The target is a hemerythrin-like domain-containing protein from a Betaproteobacteria bacterium.

Target sequence: MMPEHKALDAIELLLQDHRELEALLSEFEFLRKNHRQTDRVIANTCAELRMHDTLEASIFYAAVRDAADDDQTDRLVSDAEIEHDDILELVEQVESAPTDDPQRDAHFARLVTRVRAHVLSDETERFPMVKRVRRLDLETVTATMKKRKSALMTAMESGQM

Starting minibinder sequence: AESRREAFYRLLEAFRSTVDGDDDDDDDPSDDEISTFFSLLRAFLDSDDPDFVQAILEFLRSL

Modelled complex:
């Protein structure tokens, strides 16, 4: 049976999130370089990062930790959790800054660097390791993540986030 | 076959090359054109339809 059907697994869902984040980060850099307004892209990126954290840290890596049976997997998951905490702290700082703060773009540029470093570590170190975690029930994790993502997307569209 | 990741970065590079070209006049993309490109790129990510890649490249040629 070929796994070619449309159903994305948990890793593919996170890879899609990473590309959406990269699109937002690239848009910010283009706007900033050309002295254009960045308010909307900053707000969209912060909202996307909060959704990504819920899916990746609270669901995906939590499940990986529960399934893990070795110290290396635990260490890689712990590193990801620290990175997510650092990123969310920066998100909060950016969201709390007044929109006319002259340093807001510089604060967000630091966030861009942190997000890209986190994504690189996910894609080059952690995701390959997760593929070897035999006790991980990837189908259940995927279903949980899809359901949560749909709920979060609906809340964002209604302005309840 | 080209993966979704490879197509995504190829489209980003095509955008950068188009807007960072020689600037032989003052036709920088408008805010609407920038927003349109990134909206199309995100729609490609949602649909995984290879016809989106061609549509985006045609949009870039119109800039």
């Amino acid at each position: 049976m070929m796994p070619e059907h449309k159903a994305l697994d948990a890793i593919e869902l996170l890879l899609q999130d990473h590309r959406e984040l990269e699109a937002l980060l690239s848009e910010f850099e283009f706007l900033r370089k050309n002295h254009r307004q960045t308010d909307r892209v900053i707000a969209n990126t912060c909202a996307e990062l909060r959704m990504h954290d819920t899916l990746e840290a609270s669901i995906f890596y939590a499940a990986v930790r529960d399934a893990a049976d070795d110290d290396q997997t635990d260490r890689l998951v712990s590193d990801a959790e620290i990175e997510h905490d650092d990123i969310l702290e920066l998100v909060e700082q950016v969201e709390s800054a007044p929109t006319d703060d002259p340093q807001r773009d510089a604060h967000f540029a630091r966030l861009v660097t942190r997000v890209r470093a986190h994504v690189l570590s996910d894609e080059t170190e952690r995701f390959p390791m997760v593929k070897r975690v035999r006790r991980l029930d990837l189908e259940t994790v995927t279903a949980t993540m899809k359901k949560r993502k749909s709920a979060l997307m609906t809340a964002m569209e209604s302005g309840q986030m | 076959a080209e993966s979704r990741r490879e197509a995504f970065y190829r489209l980003l590079e095509a955008f950068r090359s188009t807007v960072d070209g020689d600037d032989d006049d003052d036709d920088d993309p408008s805010d609407d054109e920038i927003s349109t490109f990134f909206s199309l790129l995100r729609a490609f990510l949602d649909s995984d339809d290879p016809d989106f890649v061609q549509a985006i490249l045609e949009f870039l040629r119109s800039l």

Every structure here, like every gain, loss or tie in binding, is computed rather than measured.

The first mutant carries L12->M in the binder's first helix, and its predicted binding is worse than that of the parent, the best design so far. L12 lightly brushes target E22 and S26. Methionine grazes only S26, and binder Y9 also loses its packing against target E22. The branched leucine may support this edge of the interface better than a flexible methionine does. The starting design remains the parent.

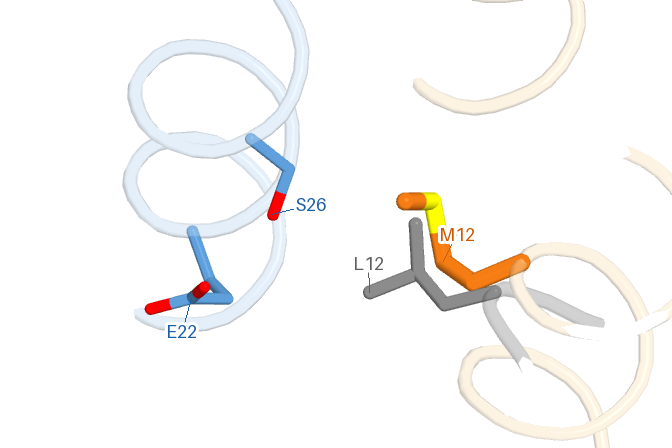
L12->M beside target E22 and S26, with the old side chain in gray, the new one in orange and target residues in blue. In every panel, a dashed line is a polar contact in that particular model; some don't hold up in repeat predictions, and the text doesn't count them.

The F8->Q substitution, a turn earlier in the same helix, is predicted to hurt binding. The F8 ring lies against target R19, E22 and A23, whereas glutamine keeps only E22. Binder Y9 again loses its contact, and new interactions, including a salt bridge from binder R42 to target E27, do not make up the difference. Even charged side chains have nonpolar stems, and these probably suit a broad ring better than a polar amide. F8 stays.

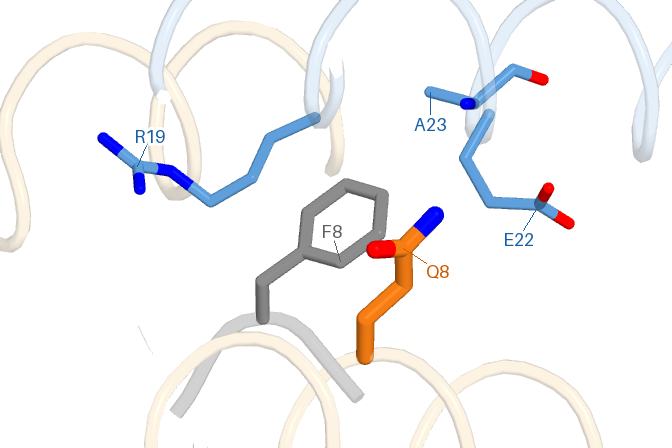
F8->Q with target R19, E22 and A23.

Combining F8->Y with I34->W, in the second helix, is expected to leave the binder far less able to bind the target. In the parent, F8 covers target R19, E22 and A23, while I34 rests on target F30, L31 and R36. The mutant cannot be placed reliably on the target, so its contacts are unknown. Both substitutions add bulk at packed positions, which suggests crowding, but neither can be blamed individually. Both are discarded.

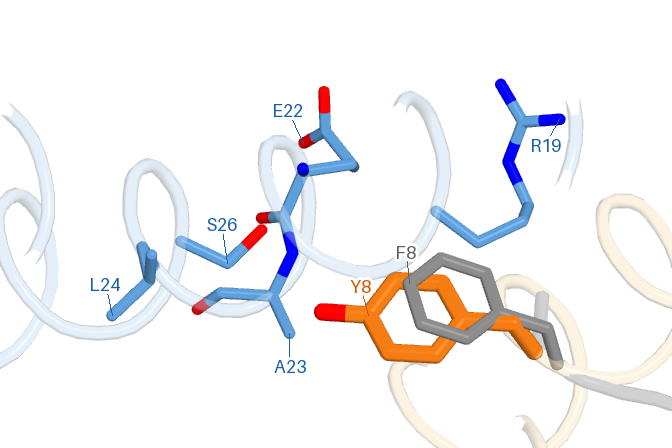
F8->Y laid onto the parent's pose, with target R19, E22, A23, L24 and S26.

Predicted binding after R5->K, near the start of the first helix, is better than that of the parent. Arginine forms a salt bridge with target E123 while sitting close to the positive charge of target R19, and lysine does the same. The contacts therefore do not explain the gain, although the smaller charged group of lysine might fit more comfortably between these neighbors. K5 is carried forward.

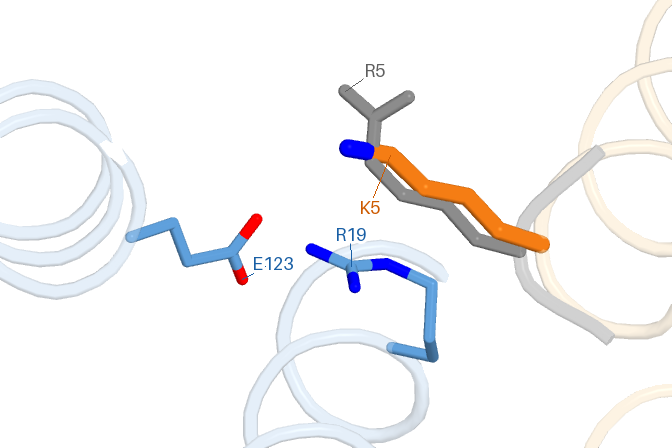
R5->K with target R19 and E123.

The D25->S substitution, in the binder's acidic loop, is modelled as neutral for binding. Neither aspartate nor serine makes a lasting contact with the target, so this particular negative charge seems to matter little. A tie does not replace the parent, and D25 stays.

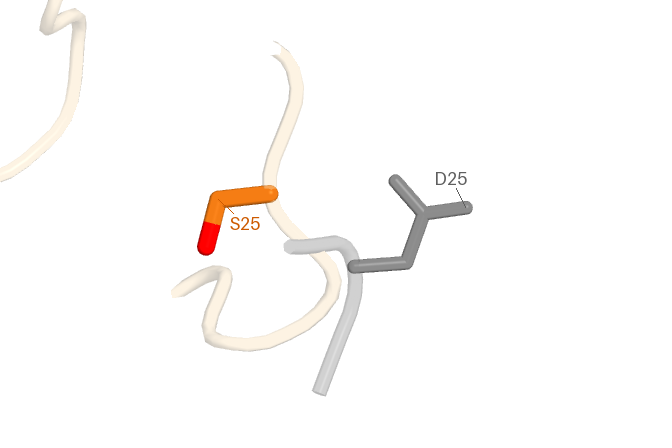
D25->S with the parent laid onto the mutant's pose and no target residue near enough to draw.

The Y9->D mutant is expected to be less able to bind the target. From the first helix, Y9 leans on target E22, but aspartate finds no stable partner. Binder K5 also loses its salt bridge to target E123, and binder F8 comes away from target R19, although binder R4 and F38 gain packing. A short acid is plausibly repelled by target E22, unsettling this end of the helix. Y9 is kept.

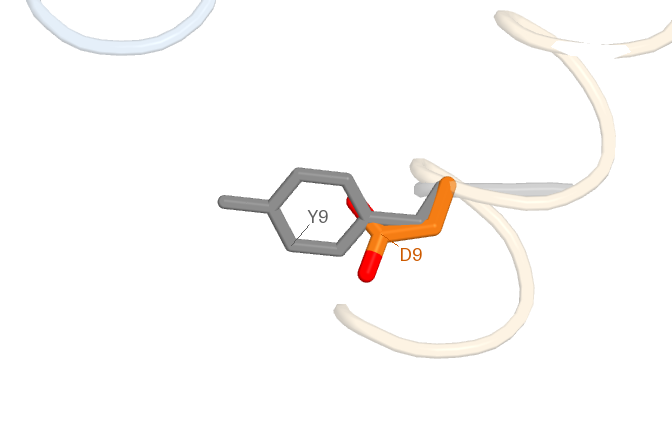
Y9->D with the parent superimposed on the mutant's pose and no target residue within drawing range.

With F38->L, in the middle of the second helix, computed binding is far worse than the parent's. F38 sits against target S26 and E27, and with leucine there is no dependable bound arrangement to inspect. Since leucine is also hydrophobic, the size and flat face of the ring are probably what count. The parent retains F38.

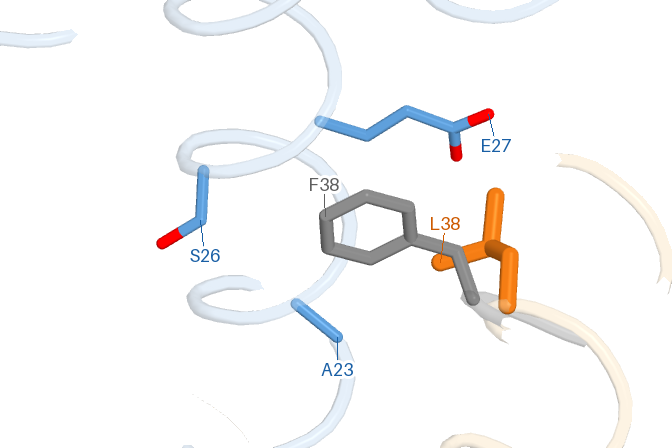
F38->L laid onto the parent's pose, with target A23, S26 and E27.

The R4->G substitution, early in the first helix, hurts predicted binding. Neither residue touches the target consistently, and the contact that disappears is a distant one, between binder R42 and target L24. Local contacts offer no explanation, but glycine gives the backbone extra freedom and may loosen the start of the helix. The substitution is dropped.

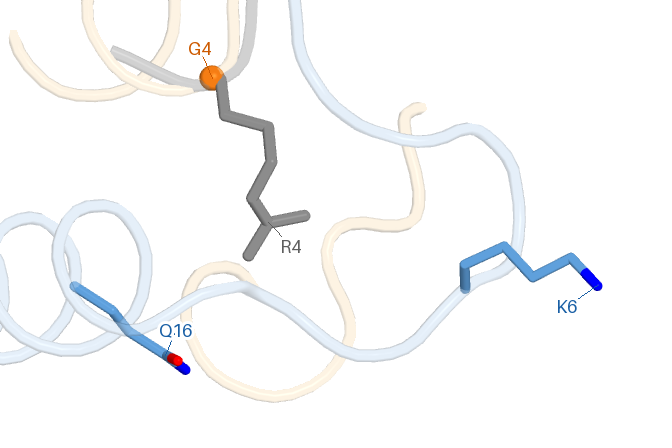
R4->G with target K6 and Q16.

The I34->V mutant is expected to be better able to bind the target. Near the start of the second helix, isoleucine touches target F30, L31 and R36, while valine, one carbon smaller, meets only F30. More contacts are thus not always better. The smaller side chain may let the helix settle with less strain while preserving hydrophobic contact with the target's ring. V34 joins K5 in the parent.

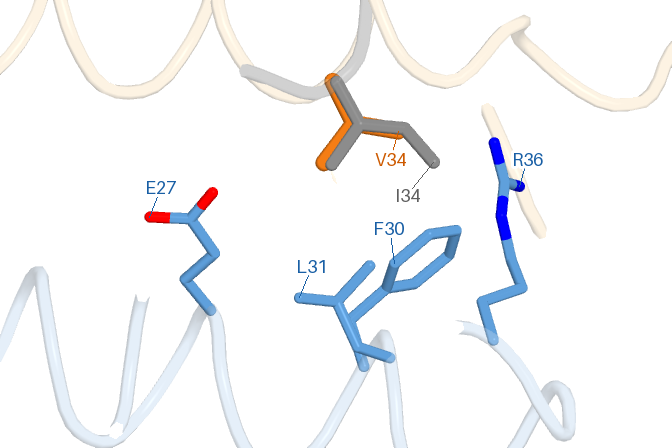
I34->V with target E27, F30, L31 and R36.

After K5->A and Y9->D together, modelled binding is far worse than that of the parent. K5 packs along target R19 and pairs with target E123, whereas alanine only grazes R19 and cannot form a salt bridge. Aspartate again gives up the tyrosine's contact with target E22. Y9->D alone is less damaging in an earlier parent, which suggests that removing the lysine adds to the harm, though the backgrounds differ. Neither substitution is kept.

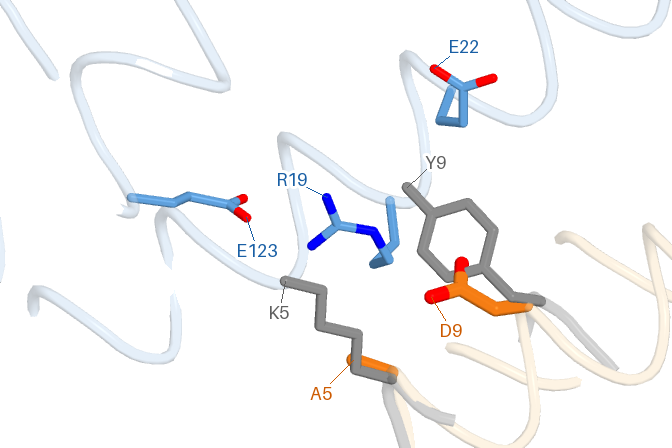
K5->A and Y9->D with target R19, E22 and E123.

The D46->Q substitution, near the end of the second helix, is neutral for predicted binding. Aspartate hydrogen-bonds to target Q16 but lies near the negative charge of target E20. Glutamine removes that repulsion and hydrogen-bonds to E20 instead. What is gained at one target residue may simply offset what is lost at the other, and the parent is unchanged.

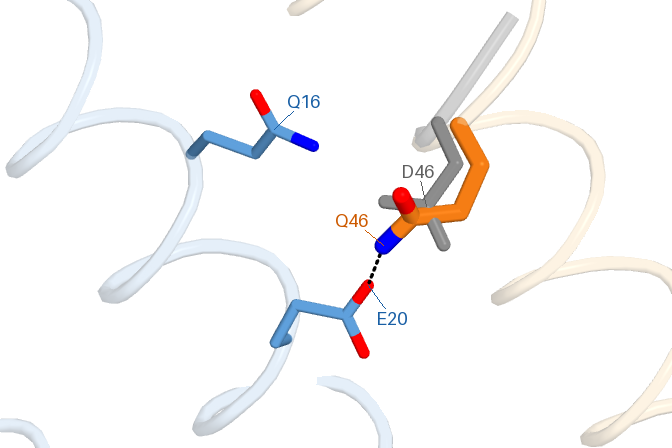
D46->Q with target Q16 and E20.

Next door, L45->A is predicted to leave the binder better able to bind the target. Leucine lies against target R19 and E20 and has a backbone hydrogen bond with target Q16. Alanine loses that bond but keeps the packing. Further along the helix, binder L41 now rests on target A23, and binder R42 forms a salt bridge with target E48. Trimming the side chain seems to let the rest of the helix sit closer. A45 is carried forward.

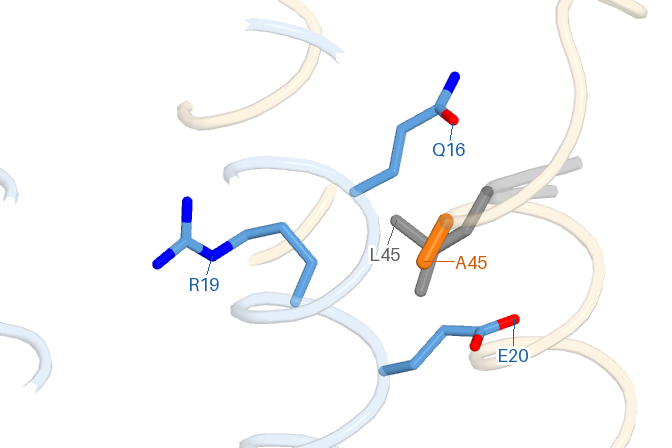
L45->A with target Q16, R19 and E20.

Computed binding after P29->F, in the loop, together with D46->Y is worse than that of the parent. Position 29 keeps its backbone hydrogen bond with target R36. In this parent D46 has a salt bridge to target K149, which tyrosine trades for packing on target Q16 and E20 and a hydrogen bond to E20. The binder shifts: its D32 and S35 engage target R40, while its K5 loses target R19 and E123. The shift may favor the second helix at the expense of the first, but either substitution could cause it. Both are dropped.

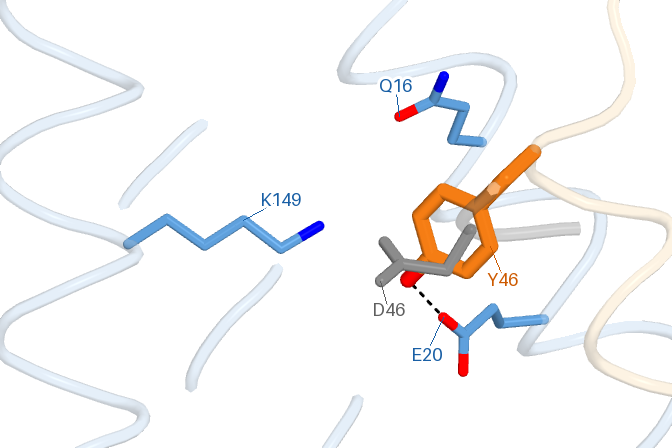
D46->Y with target Q16, E20 and K149.

Pairing R4->P with D46->Q is predicted to help binding. Position 4 stays peripheral, with arginine brushing target Q16 and proline brushing target R19. Q46 gives up the salt bridge to target K149, but replaces the repulsion from target E20 with packing and a hydrogen bond, and adds a backbone hydrogen bond with target Q16. Binder D48 now bonds to target Q16 and forms a salt bridge with target R19, while binder K5 no longer sits against that arginine.

Proline is often tolerated in a helix's first turn and may stiffen a spot that glycine loosens. However, R4->P is never tried alone, and D46->Q is neutral before A45 is present, so the credit cannot be divided. Both substitutions enter the parent.

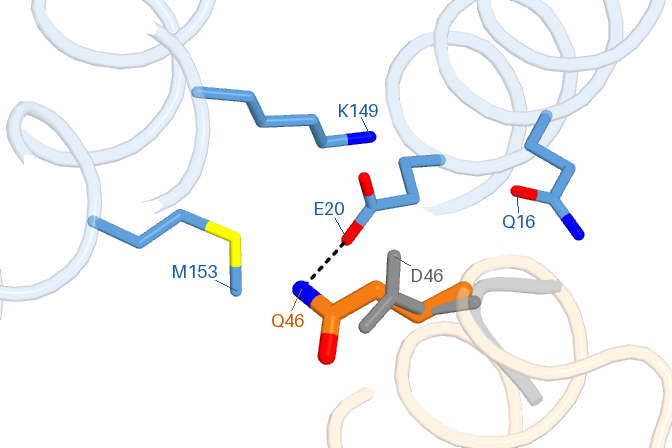
D46->Q with target Q16, E20, K149 and M153.

The S47->T mutant is expected to be about as able to bind the target as the parent. At the tip of the second helix, serine and threonine both just skim target Q16. The added methyl group appears to find nothing to fill or to collide with, and S47 stays.

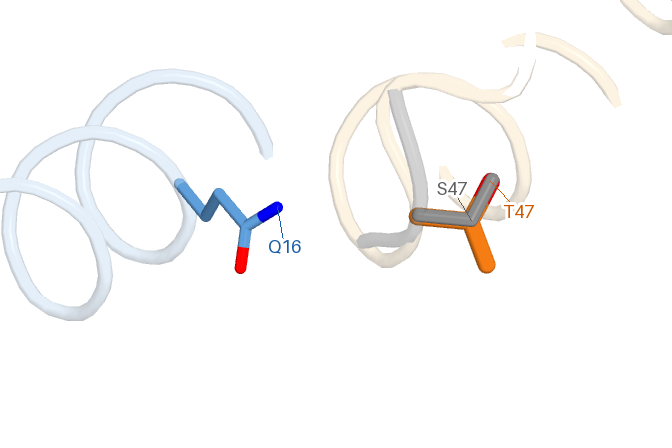
S47->T with target Q16.

Predicted binding after D27->N is on par with that of the parent. This loop position has no persistent target contact as either acid or amide. A hydrogen bond appears between binder R16 and target S26 but brings no clear benefit. As at binder position 25, the charge seems dispensable, though the parent keeps D27.

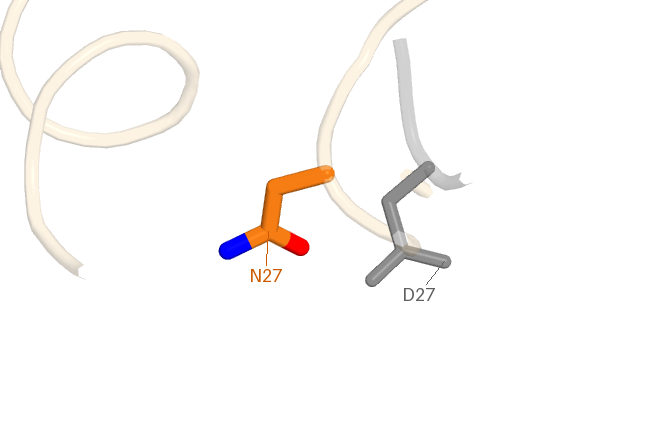
D27->N, with no target residue close enough to draw.

Making D27->N along with L40->R, in the second helix, is expected to leave the binder far less able to bind the target. Neither position holds a target contact before or after, yet the binder moves. Its K5 loses target E123 and its F8 loses target R19 and E22, while its V53 and L60 come to rest on target R19 and A23, respectively. Because D27->N alone is neutral in this same parent, the damage points to L40->R, alone or in combination. The leucine may support the binder's own hydrophobic core, where a charge would be disruptive. The mutant is discarded.

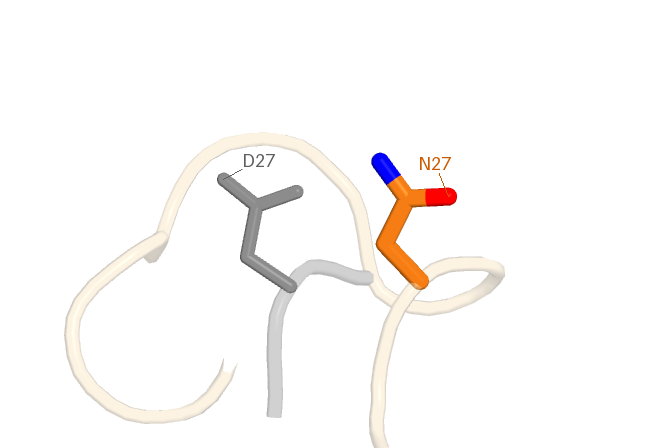
D27->N in the double mutant, with no target residue near enough to show.

The F44->Y substitution in the second helix is computed to be neutral for binding. Neither ring engages the target steadily, and there is apparently room for the added hydroxyl. F44 is retained.

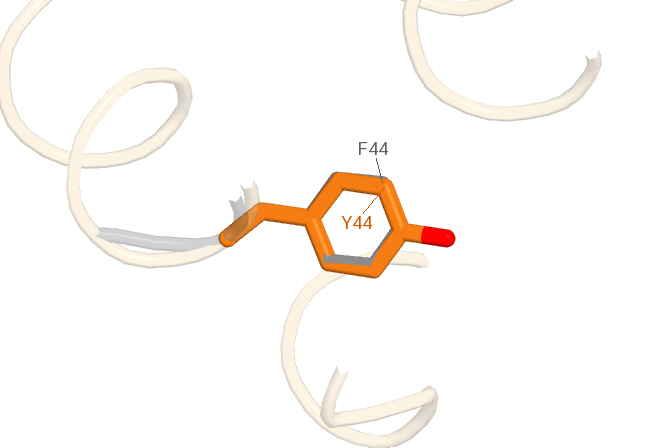
F44->Y, with no target residue within drawing range.

The S35->L mutant is predicted to bind the target about as well as the parent. From the second helix, serine hydrogen-bonds to target R40, and leucine packs against that same arginine. Elsewhere, binder D20 gains a salt bridge to target K33, while binder S30 loses its backbone hydrogen bond with target R36. These exchanges seem to balance, and S35 stays.

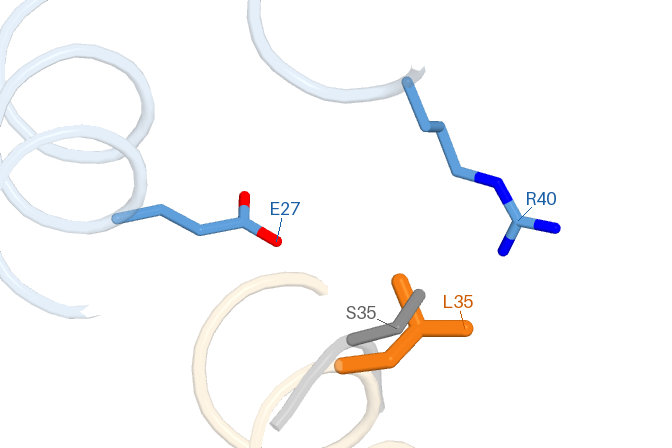
S35->L with target E27 and R40.

The best design overall carries R4->P, R5->K, I34->V, L45->A and D46->Q. Its predicted binding is far better than that of the starting design, and its interface is modelled with confidence.

Final sequence: AESPKEAFYRLLEAFRSTVDGDDDDDDDPSDDEVSTFFSLLRAFAQSDDPDFVQAILEFLRSL

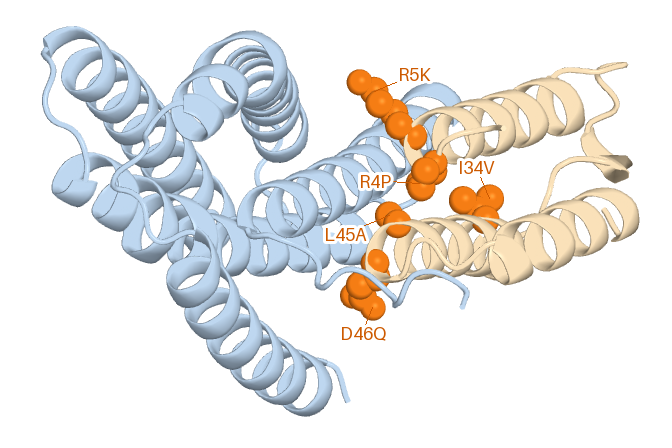
The final complex, with the target in pale blue, the binder in pale orange and side chains that differ from the start as orange spheres.

Against this target, the predictions favor a binder that lays aromatic and other nonpolar side chains along the helix running from target Q16 to L31. Binder F8 covers target R19, E22 and A23, and binder F38 covers target A23, S26 and E27, with binder Y9 and L12 supporting them from the side. Toward the ends of the binder's second helix, smaller residues are preferred: valine at 34, which shares target F30 with binder F15 and V19, and alanine at 45, against target R19 and E20.

Polar contacts frame this packing. At one end, the favored design has lysine at binder position 5 for target E123, glutamine at 46 for target Q16 and E20, and aspartate at 48 for target R19, although the glutamine's benefit is seen only alongside binder P4 and A45. At the other end, binder residues 29 to 31 hold target R36 through backbone hydrogen bonds and a salt bridge from D31. Binder positions 25, 27, 35, 44 and 47 tolerate the single substitutions tried.

On the binder, the predictions argue against removing the rings at 8 and 38, and against aspartate at 9, methionine at 12 or glycine at 4. With less certainty, because the evidence comes from double mutants, they also disfavor alanine at 5, arginine at 40, and added bulk at 8 and 34 together or at 29 and 46 together.